# Mutating an antibody Fv against a TIGR03943 family protein

The site on this target, a TIGR03943 family protein from Sporomusa malonica, mixes aromatic and aliphatic side chains with amides and carboxylates. A binder has to cover the nonpolar surface while giving any polar group it buries a partner in place of water. Every structure and outcome described here comes from a model's prediction, and none from an experiment.

Target sequence: MTDINFTEVMFEVNSFPNDYVGKEIEITGFVLKDSTMTPTHFALAQYVIVCCSADASPYGLVCKYTTDYPADTWLTIRGTIQLEMQQNKNTTVVNVTTAESVPKPARPYIYPSM

Starting Fv: VH: QVQLQQSDAELVKPGASVKISCKASGYSFNDPGAHWAKQKPEQGLEWIGYIDAILLLAKYNEKFKGKATLTADKSSSTAYMQLNSLTSEDSAVYFCKRQNYFHWGQGTTLTVSS VL: DIQMTQSPASLSVSVGETVTITCRASENLKNALAWYQQKQGKSPQLLVYAASNLGDGVPSRFSGSGSGTQYSLKINSLQSEDFGSYYCQHSRRVPITFGGGTRLEIK

Predicted complex (target, then binder):
């Protein structure tokens, strides 16, 4: 997955999730967790740097899977996109079917072509 | 709980510009984008555009290109819409909605009067 | 652009009646359709998302149905608090468009 491909996929899935419900997706990123996530959920993300900014922002999708991975583990996952609705907030979630550990990339940051 | 707060009502003269804000609180992982819509009195809703707050990438309804400019400040979780070259046709209530949330903000009333 | 034709434009009915509002799209929406209620002077409030799923806190007398290009909102046993305007909205692709609205008045 290239830098352009990752951000394009994230933009489409996050902007128009209904078009992607039930579709399969394969994404690569690192595991990101916060204290509010349940044990079956984690984020799979990459850091995005938008023009001249010193700040990197994590961008990715929430994943649902039975296996728990340590934070900062790099995975390639494959699964099916679904929506979870809670208190009128929908969250795009990947229902993971396969996950495999991969090496951390030499360049673990995405610079979108903008 | 996500809370949306739009800036206060504006009364402005034709030809001026105005910048309306939409602040969200309660987000943690992906700072969501924002949709904007316009509603003239006693009329329906028109979608203006969407901005992704991570990529700082906007898509517009063609009708509003040149009229509206969408921006975002990730550090403050605030989305902005600037309206330029105001005329009486721009008098309306403007709503924001954050990307993963079905609730529209309270609205910002803009009155353009000569 | 996907054109959304909502009907009827207005409707005057009595409390206790059943109302059906329809929304027709020029293309298959693949259930990417929401229904909103808007009281005068207020922001739109979610009723139904993804064509048929009831929003949190929405009374069970509301229901959504349909697929493809034709969708409906049904209100069973209308209550006095249900008057106001109703809109369908697709989220299939850019530009997002709304139906023209239905003004529901209580006799």
């Amino acid at each position: 997955m290239t830098d352009i491909n990752f951000t394009e996929v994230m933009f489409e899935v996050n902007s128009f999730p209904n078009d992607y419900v039930g579709k399969e997706i394969e994404i690569t990123g690192f595991v990101l967790k916060d204290s509010t996530m349940t044990p079956t959920h984690f984020a799979l993300a990459q850091y995005v740097i938008v023009c001249c900014s010193a700040d990197a922002s994590p961008y990715g999708l929430v994943c649902k899977y039975t296996t728990d991975y340590p934070a900062d583990t790099w995975l390639t996952i494959r699964g099916t996109i679904q929506l979870e609705m809670q208190q009128n907030k929908n969250t795009t979630v990947v229902n993971v079917t396969t996950a495999e550990s991969v090496p951390k990339p030499a360049r673990p940051y995405i610079y979108p072509s903008m | 709980q996500v809370q949306l707060q739009q800036s206060d009502a504006e009364l402005v003269k034709p030809g001026a510009s105005v910048k309306i804000s939409c602040k969200a609180s309660g987000y943690s992982f992906n700072d969501p984008g924002a949709h904007w819509a316009k509603q003239k009195p006693e009329q329906g809703l028109e979608w203006i555009g969407y901005i992704d707050a991570i990529l700082l990438l906007a898509k517009y309804n063609e009708k509003f290109k040149g009229k509206a400019t969408l921006t975002a400040d990730k550090s403050s979780s605030t989305a902005y819409m600037q309206l330029n070259s105001l005329t009486s046709e721009d008098s309306a209530v403007y709503f924001c909605k954050r990307q993963n949330y079905f609730h529209w903000g309270q609205g910002t009333t803009l009155t353009v009067s000569s | 652009d996907i054109q959304m034709t909502q009907s009827p434009a207005s409707l005057s009915v009595s409390v206790g009646e059943t109302v059906t509002i329809t929304c027709r799209a020029s293309e298959n929406l693949k259930n990417a359709l929401a229904w909103y209620q808007q009281k005068q002077g207020k922001s739109p409030q979610l009723l139904v998302y993804a064509a048929s799923n009831l929003g949190d806190g929405v009374p069970s007398r509301f229901s959504g149905s349909g697929s493809g290009t034709q969708y409906s909102l049904k209100i069973n046993s209308l209550q006095s608090e249900d008057f106001g305007s109703y809109y369908c909205q697709h989220s299939r692709r850019v530009p997002i468009t709304f139906g023209g609205g239905t003004r529901l008045e209580i006799k």

Binder residues are marked heavy or light and are numbered sequentially along each chain, without an antibody numbering scheme. Each trial modifies the baseline, the best design so far, and is compared with it.

Trial 1. Heavy His103Met with light Ser91Gly ranks lower than the starting design. Heavy His103 rests against target Asn88 and hydrogen-bonds to it, and light Ser91 hydrogen-bonds to target Asn18. Neither replacement holds a steady contact, and a backbone bond between heavy Phe102 and target Asn88 also disappears. Losing polar partners probably explains the decline, though the cost cannot be divided between the mutations.

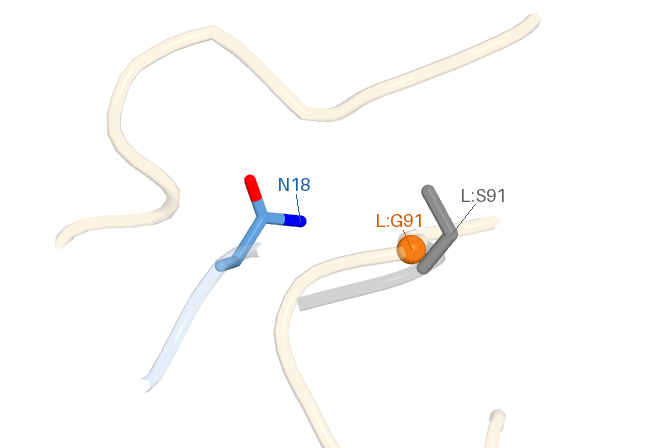
Light Ser91Gly beside target Asn18, with the old binder overlaid on the new pose (old side chain gray, new side chain orange, target residues blue). Throughout, dashed lines are the polar contacts of just the one model drawn; the text follows the consensus of the predictions, so the two can differ.

Trial 2. With heavy Asp52Trp, predicted affinity falls sharply. The aspartate, in CDR-H2, lies against target Phe11 and Tyr59 and hydrogen-bonds to the tyrosine. The variant cannot be placed reliably on the target, so its contacts are unknown. A bulky indole plausibly crowds this spot, and it cannot accept a hydrogen bond as the carboxylate can.

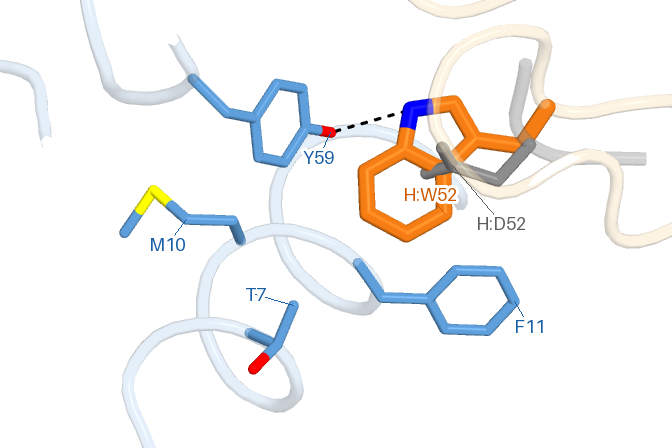
Heavy Asp52Trp with target Thr7, Met10, Phe11 and Tyr59.

Trial 3. Heavy Leu57Ile leaves the ranking essentially unchanged, and the baseline keeps leucine. Both isomers contact target Phe11 from CDR-H2, which suggests that this contact is insensitive to where the side chain branches.

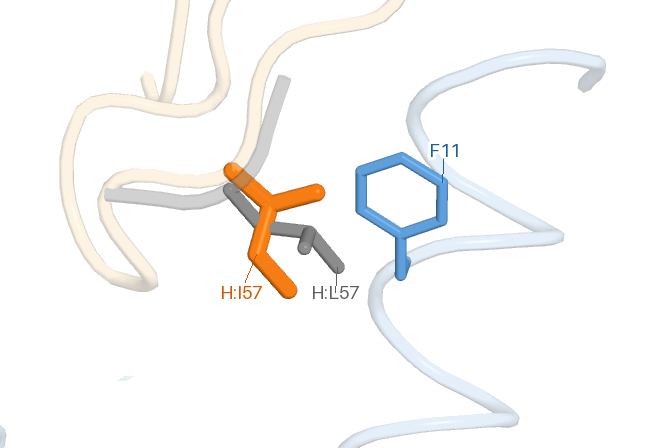
Heavy Leu57Ile next to target Phe11.

Trial 4. Heavy Leu55Glu is predicted to diminish binding greatly. This CDR-H2 leucine nestles among target Thr7, Phe11 and Tyr59, whereas the glutamate variant has no dependable binding arrangement. The likely penalty is that of stripping water from a charge to set it against a largely nonpolar patch.

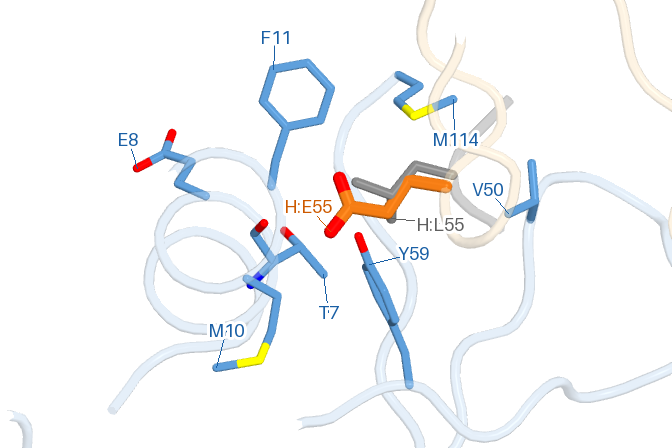
Heavy Leu55Glu superimposed on the earlier design's pose, among target residues including Thr7, Glu8, Phe11 and Tyr59.

Trial 5. Light Ser91Asp is far superior by the score and becomes the baseline. In CDR-L3, the aspartate keeps the hydrogen bond that serine makes to target Asn18 and adds one from its backbone. A carboxylate is a strong acceptor for an asparagine amide, which may account for the gain. Changes elsewhere may contribute too: heavy Phe29 forms a backbone hydrogen bond with target Gly60, and heavy Leu55 reaches target Pro112.

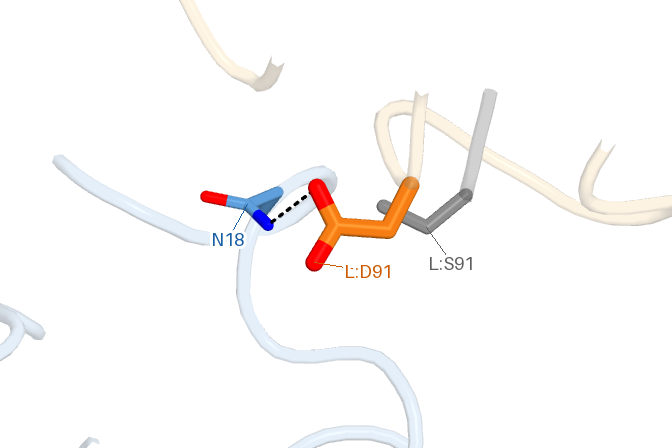
Light Ser91Asp beside target Asn18.

Trial 6. Light Pro95Arg ranks lower and is not kept. Neither residue at this CDR-L3 position steadily touches the target, so direct contacts do not explain the result. Proline may instead help to hold the loop's shape. Elsewhere, light Arg93 gains a salt bridge with target Asp19, but heavy Phe29 loses its bond to target Gly60.

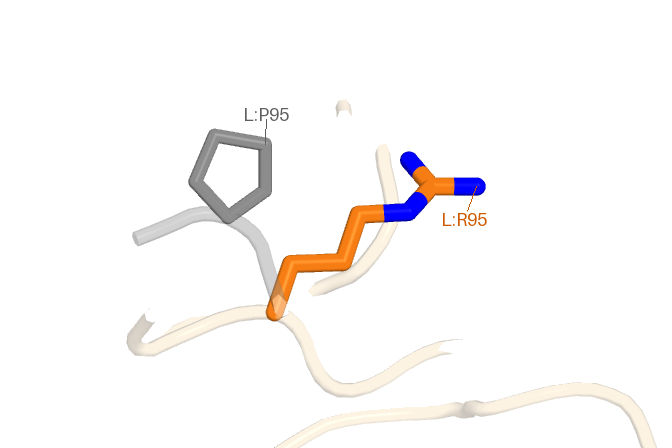
Light Pro95Arg, with no target residue near enough to draw.

Trial 7. Predicted affinity falls with heavy Tyr101Asp. The CDR-H3 tyrosine lies against target Lys89, while the aspartate only grazes that lysine and target Asn88. No salt bridge forms despite the opposite charges, so the broad ring appears more useful here than a short acidic side chain.

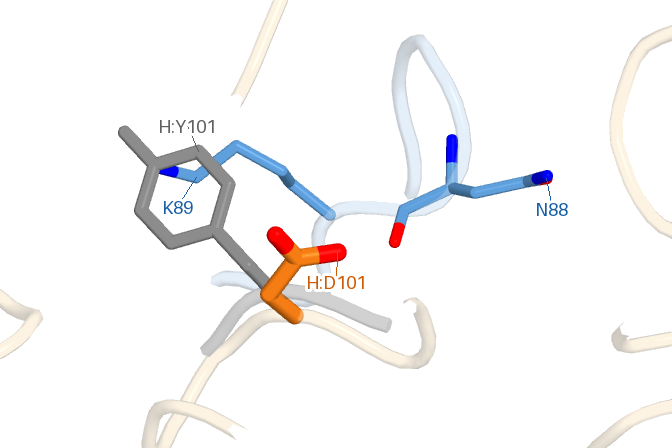
Heavy Tyr101Asp with target Asn88 and Lys89.

Trial 8. Heavy Leu55His is far inferior by the score. In the baseline, the leucine contacts target Thr7, Phe11, Tyr59 and Pro112; with histidine, the placement of the binder is uncertain. Together with the glutamate result, this suggests that the patch favors a nonpolar side chain of leucine's shape, and that negative charge is not the only liability.

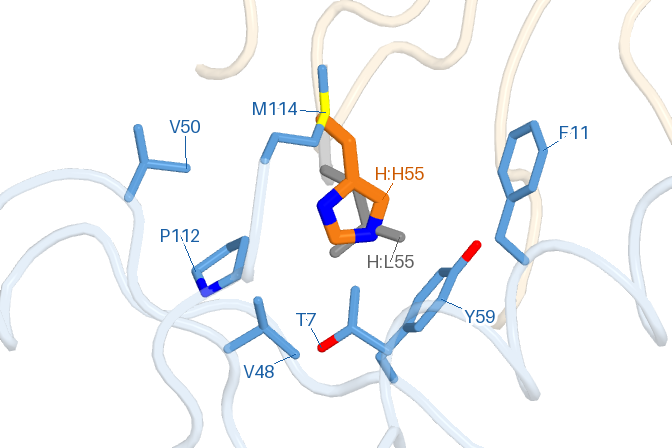
Heavy Leu55His among target residues including Thr7, Phe11, Tyr59 and Pro112.

Trial 9. Heavy Leu57Arg combined with light Gly55Ser is predicted to boost binding, and both mutations enter the baseline. The arginine retains leucine's contact with target Phe11 and adds a salt bridge to target Glu8, as suits a long side chain with a charged tip. In CDR-L2, light Gly55 merely brushes target Asn88, and serine makes no lasting contact. The salt bridge is a plausible contributor, but the trial does not separate the mutations.

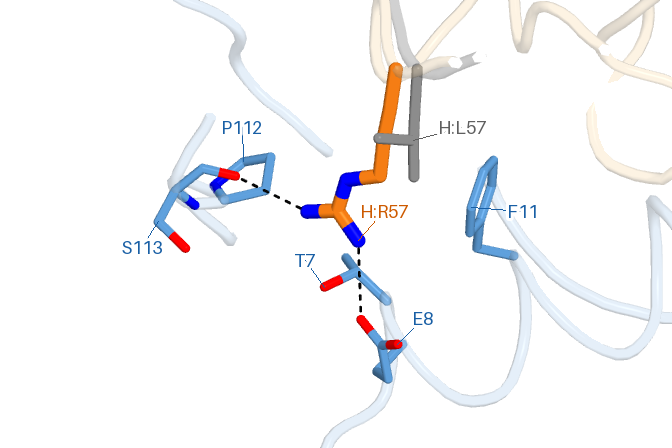
Heavy Leu57Arg with target Thr7, Glu8, Phe11, Pro112 and Ser113.

Trial 10. Heavy Leu56Phe with light Asp91Thr ranks far lower. Phenylalanine in CDR-H2 touches target Val50 as leucine does, and threonine still hydrogen-bonds to target Asn18, so the direct partners do not explain so large a drop. Elsewhere, the bond between heavy Phe29 and target Gly60 is lost. The added bulk, the exchange of a carboxylate for a hydroxyl, or both could be responsible.

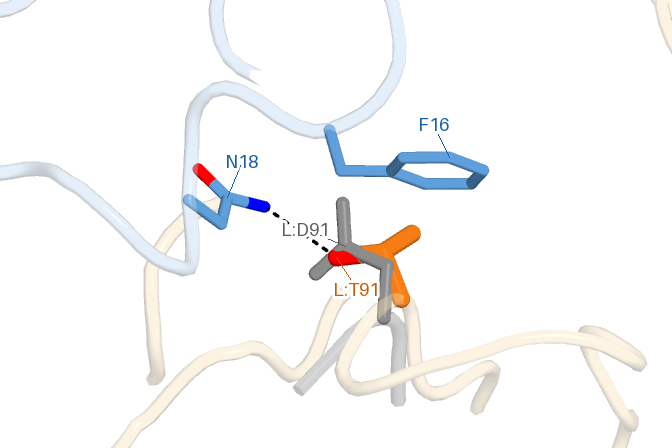
Light Asp91Thr with target Phe16 and Asn18.

Trial 11. Heavy Phe29Trp ranks about level with the baseline and is not adopted. The CDR-H1 phenylalanine covers a nonpolar surface that includes target Met37, Ala43, Pro58 and Val62. Tryptophan covers much the same area, reaching target Leu32 but giving up target Leu61 and the backbone bond to target Gly60. These gains and losses appear to cancel.

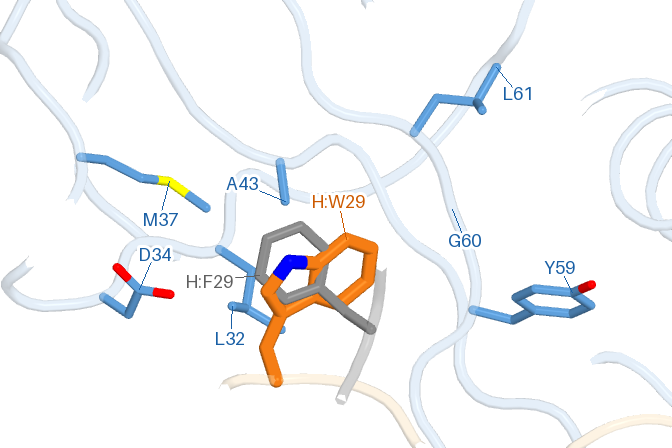
Heavy Phe29Trp, with the old binder overlaid on the new pose, near target residues including Leu32, Met37, Ala43 and Gly60.

Trial 12. Heavy Arg57Lys is inferior by the score, so arginine stays. Lysine preserves the positive charge and the contact with target Phe11 but loses the salt bridge to target Glu8, and heavy Phe29 again loses its backbone bond. Charge alone seems insufficient, and arginine's longer reach and forked guanidinium group may be what matters.

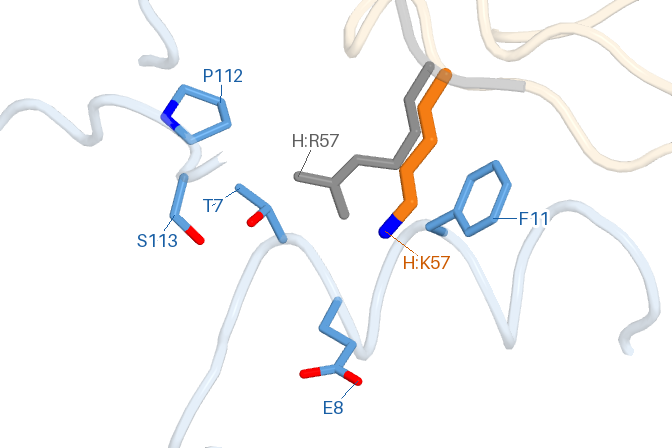
Heavy Arg57Lys with target Thr7, Glu8, Phe11, Pro112 and Ser113.

Trial 13. With light Val94Gly, predicted affinity rises, and the mutation is carried forward. The CDR-L3 valine rests on target Phe16, which glycine hardly reaches, so the local contact does not explain the improvement. However, light Arg93 now meets target Asp19, and heavy Lys59 meets target Ser15. A smaller, more flexible residue may let its surroundings settle closer to the target.

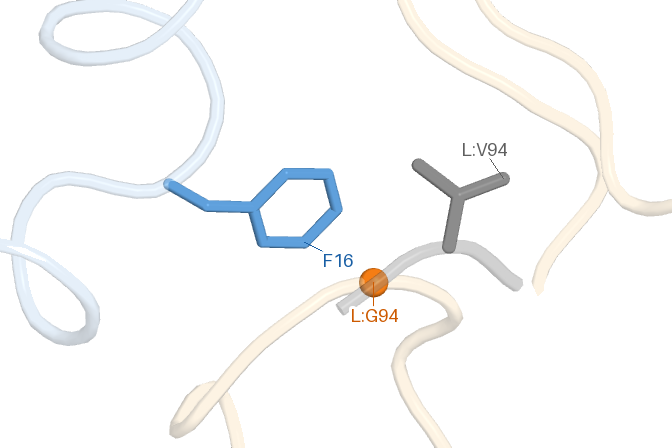
Light Val94Gly beside target Phe16.

Trial 14. Heavy Asp52Leu together with light Gly94Leu is predicted to diminish binding. Heavy Leu52 still touches target Phe11 but loses both the contact and the hydrogen bond with target Tyr59. Light Leu94 restores packing against target Phe16. Either the missing hydrogen bond or the renewed bulk in CDR-L3 would fit the earlier trials, and their effects cannot be told apart.

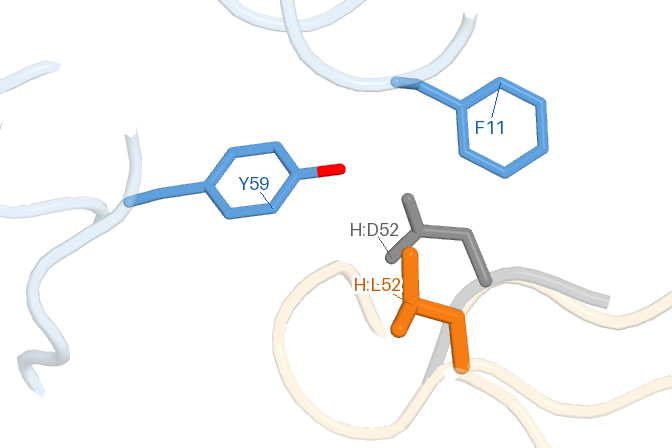
Heavy Asp52Leu with target Phe11 and Tyr59.

Trial 15. Predicted affinity holds roughly steady with heavy Gln99Asn, and the baseline is retained. The CDR-H3 glutamine only skims target Asn14, Ser15 and Pro17, while asparagine hydrogen-bonds to the backbone of target Asn14. The new bond may do little more than replace one with water.

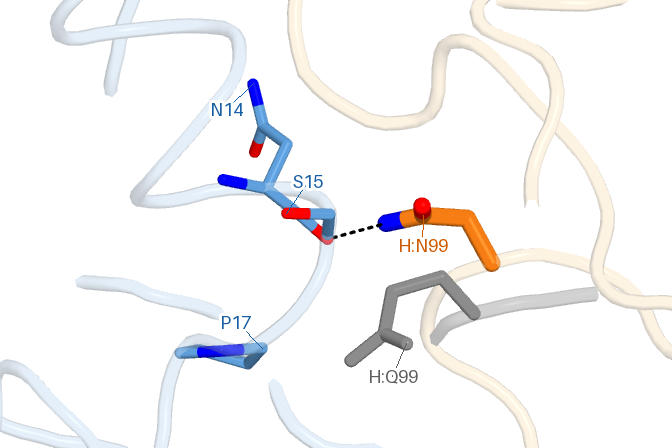
Heavy Gln99Asn with target Asn14, Ser15 and Pro17.

The best design overall comes from trial 13 and carries heavy Leu57Arg, light Gly55Ser, light Ser91Asp and light Val94Gly. It ranks far higher than the starting Fv, and its interface is predicted with confidence.

Final Fv: VH: QVQLQQSDAELVKPGASVKISCKASGYSFNDPGAHWAKQKPEQGLEWIGYIDAILLRAKYNEKFKGKATLTADKSSSTAYMQLNSLTSEDSAVYFCKRQNYFHWGQGTTLTVSS VL: DIQMTQSPASLSVSVGETVTITCRASENLKNALAWYQQKQGKSPQLLVYAASNLSDGVPSRFSGSGSGTQYSLKINSLQSEDFGSYYCQHDRRGPITFGGGTRLEIK

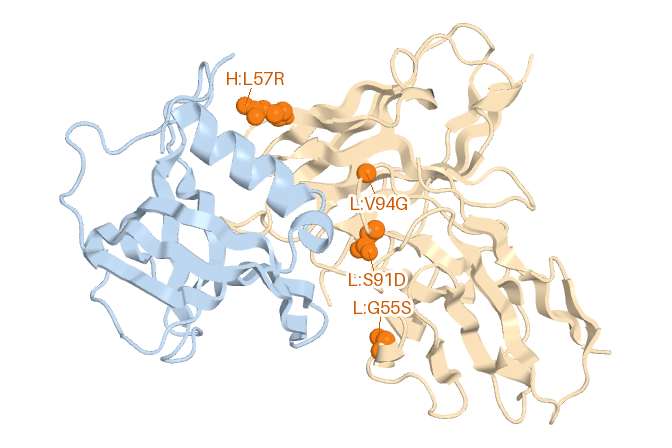
The final complex, with the target pale blue, the binder pale orange and the side chains that differ from the start as orange spheres.

Against this target, the predictions favor nonpolar packing supported by well-placed hydrogen bonds. CDR-H2 covers target Phe11 and Tyr59, preferring an aliphatic side chain at heavy 55 and, apparently, a small acceptor such as aspartate at heavy 52. Phenylalanine or tryptophan at heavy 29 covers the surface around target Ala43 and Pro58, and tyrosine at heavy 101 suits target Lys89.

Among the polar positions, the clearest preference is for aspartate at light 91, facing target Asn18. Arginine is favored over lysine at heavy 57, although its salt bridge to target Glu8 is absent from the final model and so remains a tentative explanation. In that model, heavy Lys59 pairs with target Glu12 and light Arg92 with target Asp19, though no trial tests either. CDR-L3 fares better with glycine at light 94 and proline at light 95, probably through loop shape.

The predictions disfavor glutamate or histidine at heavy 55, a large ring at heavy 52, a short acid at heavy 101, and the joint removal of the hydrogen-bonding side chains at heavy 103 and light 91.